The starting design was an antibody Fv directed at the type IV pilus assembly protein PilZ from Desulfovibrionaceae, and it could not be placed on that target with any certainty. All structures and effects on binding described here came from computation rather than experiment.

Target sequence: MDISFDSKNAARGAFRTSLPGLVIKISGYPEPHNVKDFSVNGLAFASGKDKFEVDSQFEIDFILGKKVILSGLVVKVVRDIGKGLIGCVFVDLNKYQEERLDKLVLEVQKRMILLRKQKGVSA

Starting design: VH: QVQLVQSGAEVKKPGASVKVSCKAFGYDFDFSFTHWVRQAPGQGLEWVGWINNDSDKTNYAQKFQGRVTMTRDTSISTAYMELSRLRSDDTAVYYCARSTVHKQELDIWGQGTMVTVSS VL: DIQMTQSPSSVSASVGDRVTIACRASESVLNQLNWYQQRPGKAPQLLIYAAKMLQSGVPSRFSGSGSGTDFTLTINSLQPEDFATYYCQQSLRDPGTFGGGTKLEIK

The two are predicted to dock like this:
């Protein structure tokens, strides 16, 4: 099961958690970062110990488990959301990247549904 | 059902303050933003600001800085907007609306609260 | 602040018509452009986000296009319930500025 950002909310985190094992690898940053949520429009990710400035851009890869599932996406930081969350939008997606993101969003949604069924309330 | 329900209409004199409430139903209020948007009679939509319902971080449009305060009470899933030193051109319908953490489009709107400022 | 300019400010059309509404941003907003419908006496409702994505429950006769600074909302085969005011909004930067609106009236 994926990691909740708030230990008090273990049950709420299980209800609202991101897909287990879904992280981003950000070029120039050694540590992977947990994805809070995402869409074809952008994502929110946990900053951890790293600092991200509004308007900065960087390349990311989506990683599920230990496997790179979509690479070479450019994101722009648009907001400090609070509570260590950074909001980003995708920049200049090509048609291939848009299609892959659509499929990834759908696949994550399907997996979240299955995980909730298997564990009842672990999601 | 997902919805936002706002407090009722207010009539105020210039110089007074008004506080509008916005209660959320059917979703995780803490994992969302509440935006406030106003609309003067016969006019378009004007963004006032947002509050992150989880952290209480705010961001206000410059023209409202110093006059607007946005707060929330997570225990009752309710956001508030207070506007002080009211003037007649603050007469408008004030809407609350929701966005999620990474998406800033406003996908759920309250019914609106008419605030009338008259001498 | 990013200025959003809509055109036309109003349009008269008949049921069954195709209507196109334009929105221009003063600087690039990438694809962070949303469209809202506001029926008389009602709150706005989200129609389209990310320039071209239909919000859940929105009929397929609505479509959005564009990127950067120039965006278009198209309504194919206009229906009686589509007579409303339409607003674009950029959501890339605060303040999330709205266009001036386009009132769609029945001819």
């Amino acid at each position: 099961m994926d990691i909740s950002f708030d230990s008090k909310n273990a049950a709420r985190g299980a209800f609202r958690t991101s897909l287990p094992g879904l992280v981003i690898k950000i070029s120039g940053y050694p540590e992977p970062h947990n994805v809070k949520d995402f869409s074809v429009n952008g994502l929110a990710f946990a900053s951890g110990k790293d600092k991200f400035e509004v308007d900065s851009q960087f390349e990311i890869d989506f990683i599920l488990g230990k496997k790179v599932i979509l690479s070479g996406l450019v994101v722009k930081v648009v907001r400090d959301i609070g509570k260590g969350l950074i909001g980003c939008v995708f920049v200049d997606l090509n048609k291939y990247q848009e299609e892959r993101l659509d499929k990834l969003v759908l696949e994550v949604q399907k997996r979240m549904i299955l995980l909730r069924k298997q564990k009842g309330v672990s999601a | 059902q997902v919805q936002l329900v706002q407090s009722g209409a207010e009539v105020k004199k210039p110089g007074a303050s008004v506080k509008v409430s916005c209660k959320a139903f059917g979703y995780d209020f803490d994992f969302s933003f509440t935006h406030w948007v106003r609309q003067a009679p016969g006019q378009g939509l004007e963004w006032v600001g947002w509050i992150n319902n989880d952290s209480d971080k705010t961001n206000y449009a410059q023209k409202f800085q110093g006059r607007v305060t946005m707060t929330r009470d997570t225990s009752i899933s309710t956001a508030y907007m207070e506007l002080s030193r009211l003037r007649s051109d603050d007469t408008a319908v004030y809407y609350c609306a929701r966005s999620t953490v990474h998406k800033q489009e406003l996908d759920i709107w309250g019914q609106g609260t008419m605030v009338t400022v008259s001498s | 602040d990013i200025q959003m300019t809509q055109s036309p400010s109003s349009v008269s059309a008949s049921v069954g018509d195709r209507v196109t509404i334009a929105c221009r941003a003063s600087e690039s907003v990438l694809n962070q452009l949303n469209w809202y419908q506001q029926r008389p006496g009602k709150a706005p409702q989200l129609l389209i986000y990310a320039a071209k994505m239909l919000q859940s429950g929105v009929p397929s006769r609505f479509s959005g296009s564009g990127s950067g600074t120039d965006f278009t909302l198209t309504i194919n085969s206009l229906q009686p319930e589509d007579f409303a005011t339409y607003y674009c909004q950029q959501s890339l930067r605060d303040p999330g500025t709205f266009g001036g609106g386009t009132k769609l009236e029945i001819k």

Binder residues carry the prefix H: (heavy chain) or L: (light chain), and target residues have none. Numbering runs sequentially along each chain.

## Step 1: CDR-H1

H:D30F exchanged an acidic CDR-H1 residue, whose contacts were unknown, for an aromatic one. Under this replacement, the predicted interface became weaker. The variant had no reliable placement either, so no contact could explain the result, and the starting design remained the current lead.

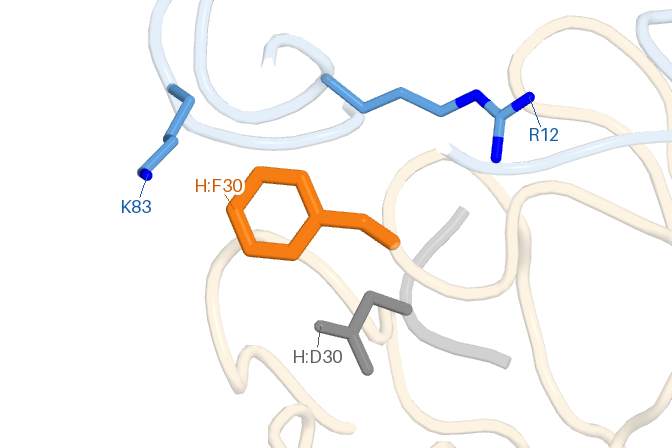
H:D30F with target Arg12 and Lys83, showing the old side chain in gray, the new one in orange and target residues in blue. Each close-up shows one of several predicted models, with close polar atoms joined by dashes; the description keeps to bonds found in a majority of the models.

## Step 2: CDR-H1 and CDR-H3

H:F31D introduced a carboxylate into CDR-H1, and H:Q104G removed a side chain from CDR-H3. Neither original residue had assignable contacts. Were the binder to take on both, the expected result would be a loss of binding. Its position stayed uncertain, leaving the cause unresolved, and the pair was not kept.

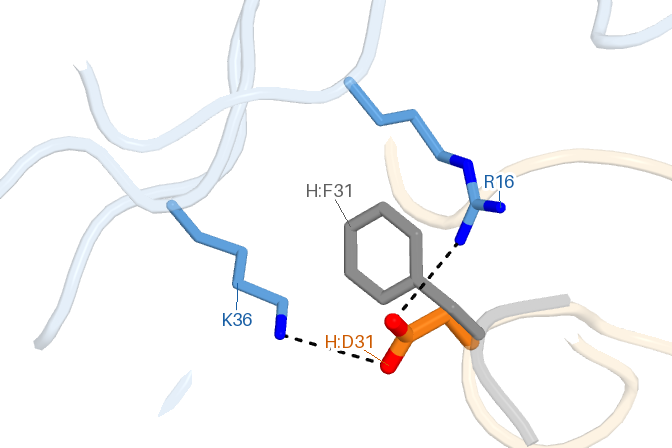
H:F31D with target Arg16 and Lys36, the earlier binder superimposed on the variant's pose.

## Step 3: CDR-H1 and CDR-L2

H:F31D was next combined with L:M53R, which put a positive charge in place of a CDR-L2 methionine, also without known contacts. When these were applied, modelled binding strengthened greatly, and the variant became the current lead.

The Fv now adopted a well-defined pose. H:Asp31 formed a salt bridge with Lys36, while L:Arg53 lay against Val40 and paired with Asp102. Complementary charges on both chains probably helped to orient the binder, although neither replacement was tested alone.

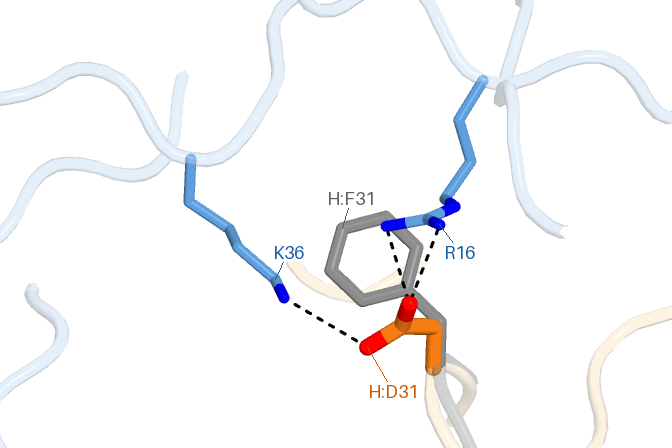
H:F31D beside target Arg16 and Lys36, with the earlier binder overlaid on the variant's pose.

## Step 4: CDR-H3 and CDR-L3

H:R98L and L:D94N each removed a charge. H:Arg98 in CDR-H3 had only grazed Ala14, whereas L:Asp94 in CDR-L3 had formed a salt bridge with Arg79. For this pair, predicted binding was much lower, and the current lead stood.

Neither new residue kept a stable contact, and the pose shifted, bringing H:Val101 against Ala44. Asparagine resembles aspartate in shape but lacks its charge, so the broken pairing with Arg79 was a likely contributor.

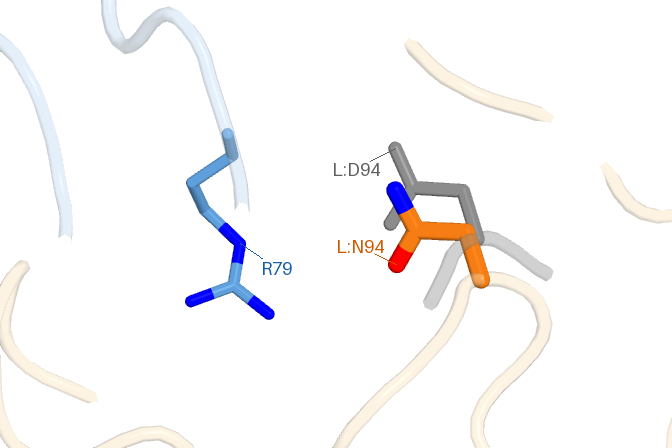
L:D94N with target Arg79.

## Step 5: CDR-H1 and CDR-H2

H:D28H replaced a CDR-H1 aspartate lying near the similarly charged Asp6. H:D54W replaced a CDR-H2 aspartate that rested against Lys83 and formed a salt bridge with it. Where these were made, computed affinity slipped, and both were set aside.

H:His28 had no lasting contact. H:Trp54 lay against Lys83 and Leu85, with a backbone hydrogen bond to the lysine, and H:Ser55 bonded to the backbone of Ile81. These additions may not have repaid the lost charge pair.

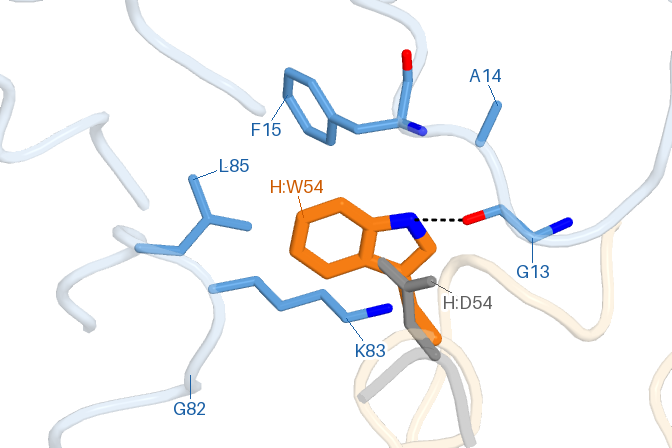
H:D54W with target residues including Phe15, Gly82, Lys83 and Leu85.

## Step 6: CDR-L1 and CDR-L2

L:Q32Y enlarged a CDR-L1 glutamine that hydrogen-bonded to Asn41 and touched Val89, while L:R53I removed the arginine engaging Val40 and Asp102. Under these replacements, the predicted interface became far weaker, and the current lead was retained.

The binder could no longer be placed reliably. Isoleucine cannot pair with a carboxylate, and tyrosine may have been too bulky for the glutamine's site, but their effects could not be separated.

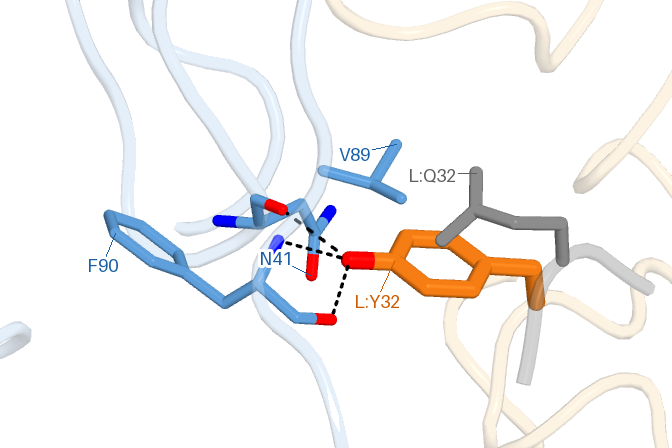
L:Q32Y with target Asn41, Val89 and Phe90.

## Step 7: CDR-H3 and the light framework

H:R98M altered the arginine that brushed Ala14, and L:Y49V shortened a framework residue with no persistent target contact. Were the binder to adopt them, the modelled result would be poorer binding, so neither was carried forward.

L:Val49 met Asn41, while H:Met98 made no stable contact. The pose moved, and although H:Lys103 gained a backbone hydrogen bond to Arg79, that arginine lost its bonds to the backbones of L:Ser91 and L:Leu92 and its salt bridge with L:Asp94. This disengagement of CDR-L3 plausibly caused the decline.

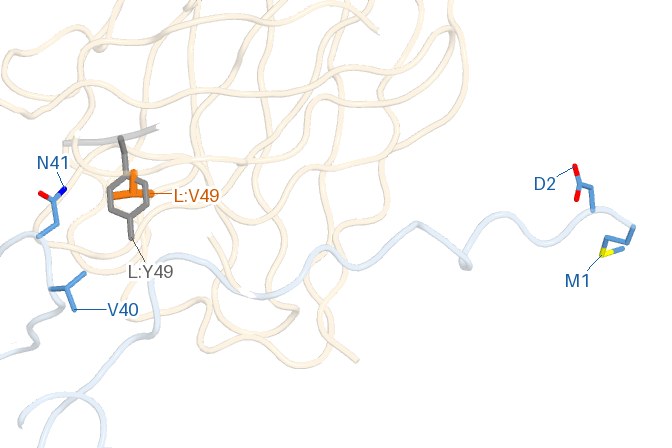
L:Y49V with target Met1, Asp2, Val40 and Asn41.

## Step 8: CDR-H2 and CDR-L1

H:D54E lengthened the acidic partner of Lys83, and L:Q32Y again replaced the glutamine contacting Asn41 and Val89. When the two were applied, computed binding weakened sharply, leaving the current lead in place.

No dependable pose emerged. Both variants carrying L:Tyr32 had now behaved this way, which cast suspicion on the tyrosine without excluding a cost from the longer glutamate.

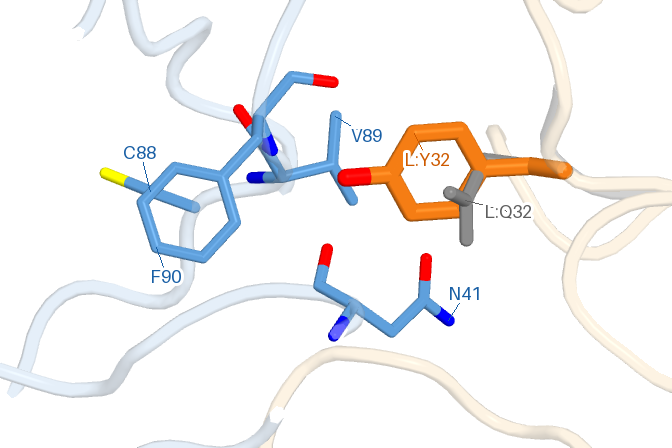
L:Q32Y with target Asn41, Cys88, Val89 and Phe90, the variant superimposed on the earlier design's pose.

## Step 9: CDR-H1 and CDR-L3

H:F33W enlarged a CDR-H1 ring resting on Ile81. L:L92I reshaped a CDR-L3 residue that lay against Val78 and hydrogen-bonded through its backbone to Arg79. For this combination, predicted binding was lower, and it was not kept.

H:Trp33 reached both Arg79 and Ile81, but L:Ile92 only skimmed Lys76 and Val78, and the backbone bonds from it and L:Ser91 to Arg79 were absent. Branching closer to the backbone may have loosened the loop's fit, though the tryptophan could also have contributed.

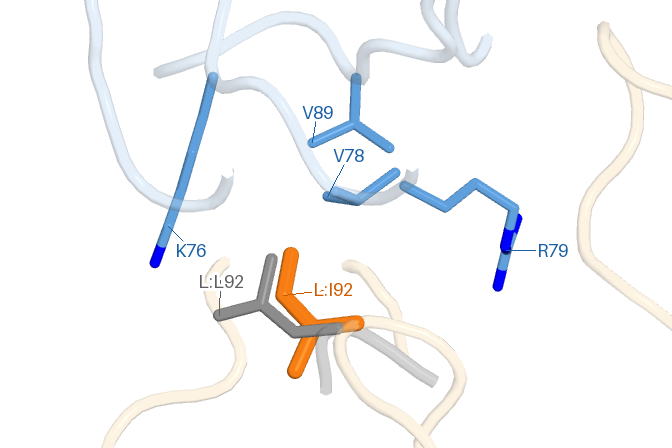
L:L92I with target Lys76, Val78, Arg79 and Val89.

## Step 10: The light framework and CDR-L2

L:Y49R and L:A50G changed adjacent residues, of which the tyrosine had no consistent contact and the alanine lightly touched Asn41. Where both were made, modelled affinity fell, and the current lead was unchanged.

L:Arg49 merely brushed Val40 and Asn41, and L:Gly50 stayed marginally in touch with Asn41. L:Gln32 lost its hydrogen bond to Asn41, suggesting an indirect cost at this polar site.

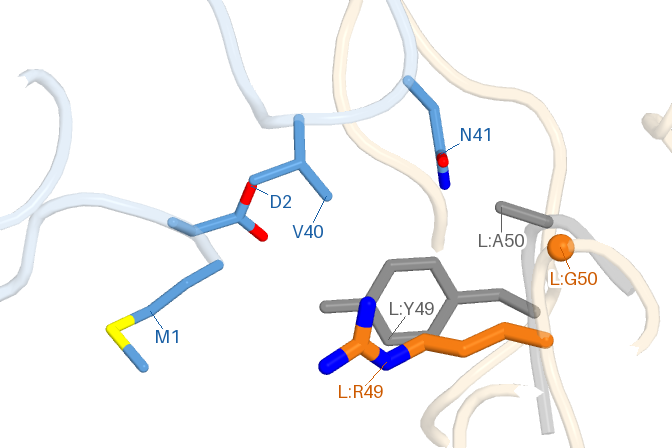
L:Y49R and L:A50G with target Met1, Asp2, Val40 and Asn41.

## Step 11: CDR-H1 and CDR-H3

H:D28H again removed the charge near Asp6, this time alongside H:H102Y. H:His102 in CDR-H3 had nestled against Asp37, Phe38, Ser39, Gly42, Leu43 and Ala44, hydrogen-bonding to Asp37 and Ser39. Under these replacements, the predicted interface became neither appreciably stronger nor weaker, and the current lead was kept.

H:His28 lay against Arg16. H:Tyr102 covered the same patch as the histidine but bonded to the backbone of Phe38 instead. The site appeared to accept either ring, unless the replacements had offsetting effects.

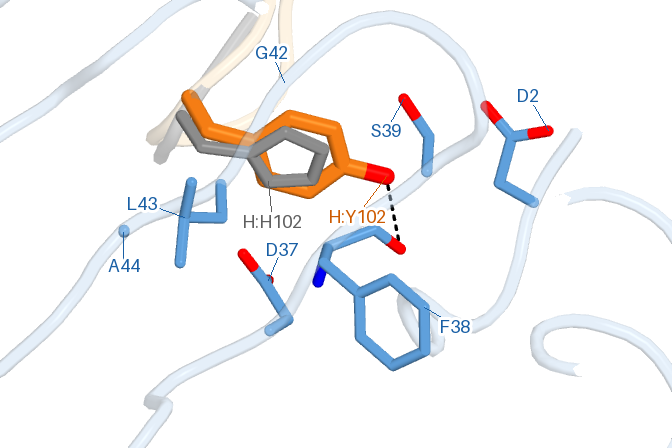
H:H102Y with target residues including Asp37, Phe38, Ser39, Leu43 and Ala44.

## Step 12: CDR-H1 and CDR-H2

H:D30T replaced an aspartate without a regular target partner, and H:N52Y replaced a CDR-H2 asparagine hydrogen-bonded to the backbone of Ile81. Were the binder to take on both, the expected result would be a large improvement in binding. This variant became the current lead.

H:Thr30 remained unengaged, whereas H:Tyr52 spread across Ile81, Gly82, Lys83 and Leu85. The pose shifted, bringing H:Trp50 against Arg79, which lost its bonds to the backbones of L:Ser91 and L:Leu92. Broader aromatic packing was the likeliest explanation, although the tyrosine was not tested alone.

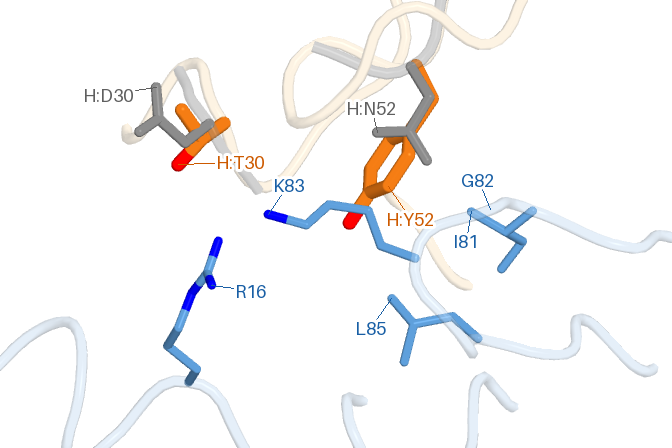
H:N52Y and H:D30T with target Arg16, Ile81, Gly82, Lys83 and Leu85.

## Step 13: CDR-L3

L:D94G removed the side chain that paired with Arg79. When it was applied, computed binding weakened, so the aspartate was retained.

The glycine had no enduring contact, and H:Trp50 parted from Arg79, although L:Ser91 regained its backbone bond there. This single replacement supported the inference from step 4 that Arg79 favored an acidic partner.

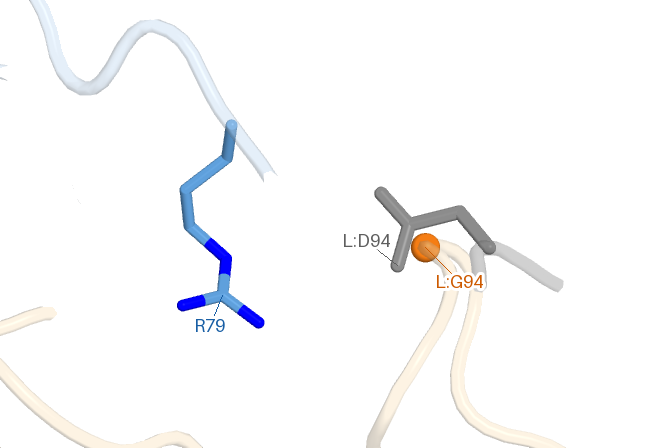
L:D94G with target Arg79.

## Step 14: CDR-H3

H:T100E placed a negative charge at a CDR-H3 position with no sustained target contact. For this replacement, predicted binding was higher, and the variant became the current lead.

H:Glu100 made no stable contact either, but its neighbors rearranged. H:Lys103 met Ser39, and H:Gln104 reached Val89 and exchanged packing against Arg79 for a hydrogen bond. H:His102 lost its hydrogen bond to Ser39 and its contact with Gly42. The benefit may have come from a reseating of the loop, though the contacts did not establish why.

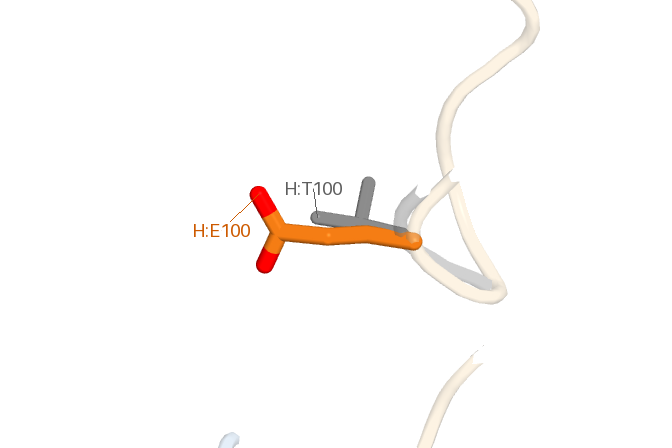
H:T100E, with no target residue near enough to be drawn.

## The final design and the target's preferences

The best design of the series was that of step 14, carrying H:D30T, H:F31D, H:N52Y, H:T100E and L:M53R. It had a confidently modelled interface and was predicted to bind far better than the start.

Final design: VH: QVQLVQSGAEVKKPGASVKVSCKAFGYDFTDSFTHWVRQAPGQGLEWVGWIYNDSDKTNYAQKFQGRVTMTRDTSISTAYMELSRLRSDDTAVYYCARSEVHKQELDIWGQGTMVTVSS VL: DIQMTQSPSSVSASVGDRVTIACRASESVLNQLNWYQQRPGKAPQLLIYAAKRLQSGVPSRFSGSGSGTDFTLTINSLQPEDFATYYCQQSLRDPGTFGGGTKLEIK

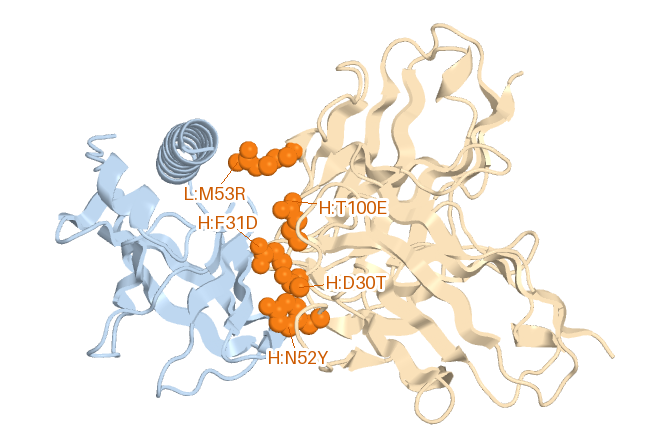
The whole final complex, with the target in pale blue, the binder in pale orange and side chains that differ from the start as orange spheres.

The predictions favored a binder that matched the target's scattered charges. Acidic H:Asp31, H:Asp54 and L:Asp94 met Lys36, Lys83 and Arg79, respectively, while basic H:Lys57, L:Lys52, L:Arg53 and L:Arg93 met Asp80, Glu98, Asp102 and Asp55. Of these, only L:Asp94 was tested in isolation.

They also favored aromatic packing from Arg79 to Lys83, supplied by H:Phe33, H:Trp50 and H:Tyr52, and a histidine or tyrosine ring at H:102 against the stretch from Asp37 to Ala44. Polar side chains completed the interface, with L:Gln32 and H:Glu105 bonding to Asn41 and H:Gln104 to Arg79. Glutamate was preferred to threonine at H:100 despite lacking a direct partner.

The predictions argued against removing the charged partners of Arg79, Lys83 or Asp102, placing tyrosine at L:32, or disturbing H:Arg98, L:Tyr49 and L:Leu92, although most of this evidence came from paired replacements. Added bulk was no general remedy, since variants with tryptophan at H:33 or H:54 reached more of the target at those positions yet were predicted to bind less well.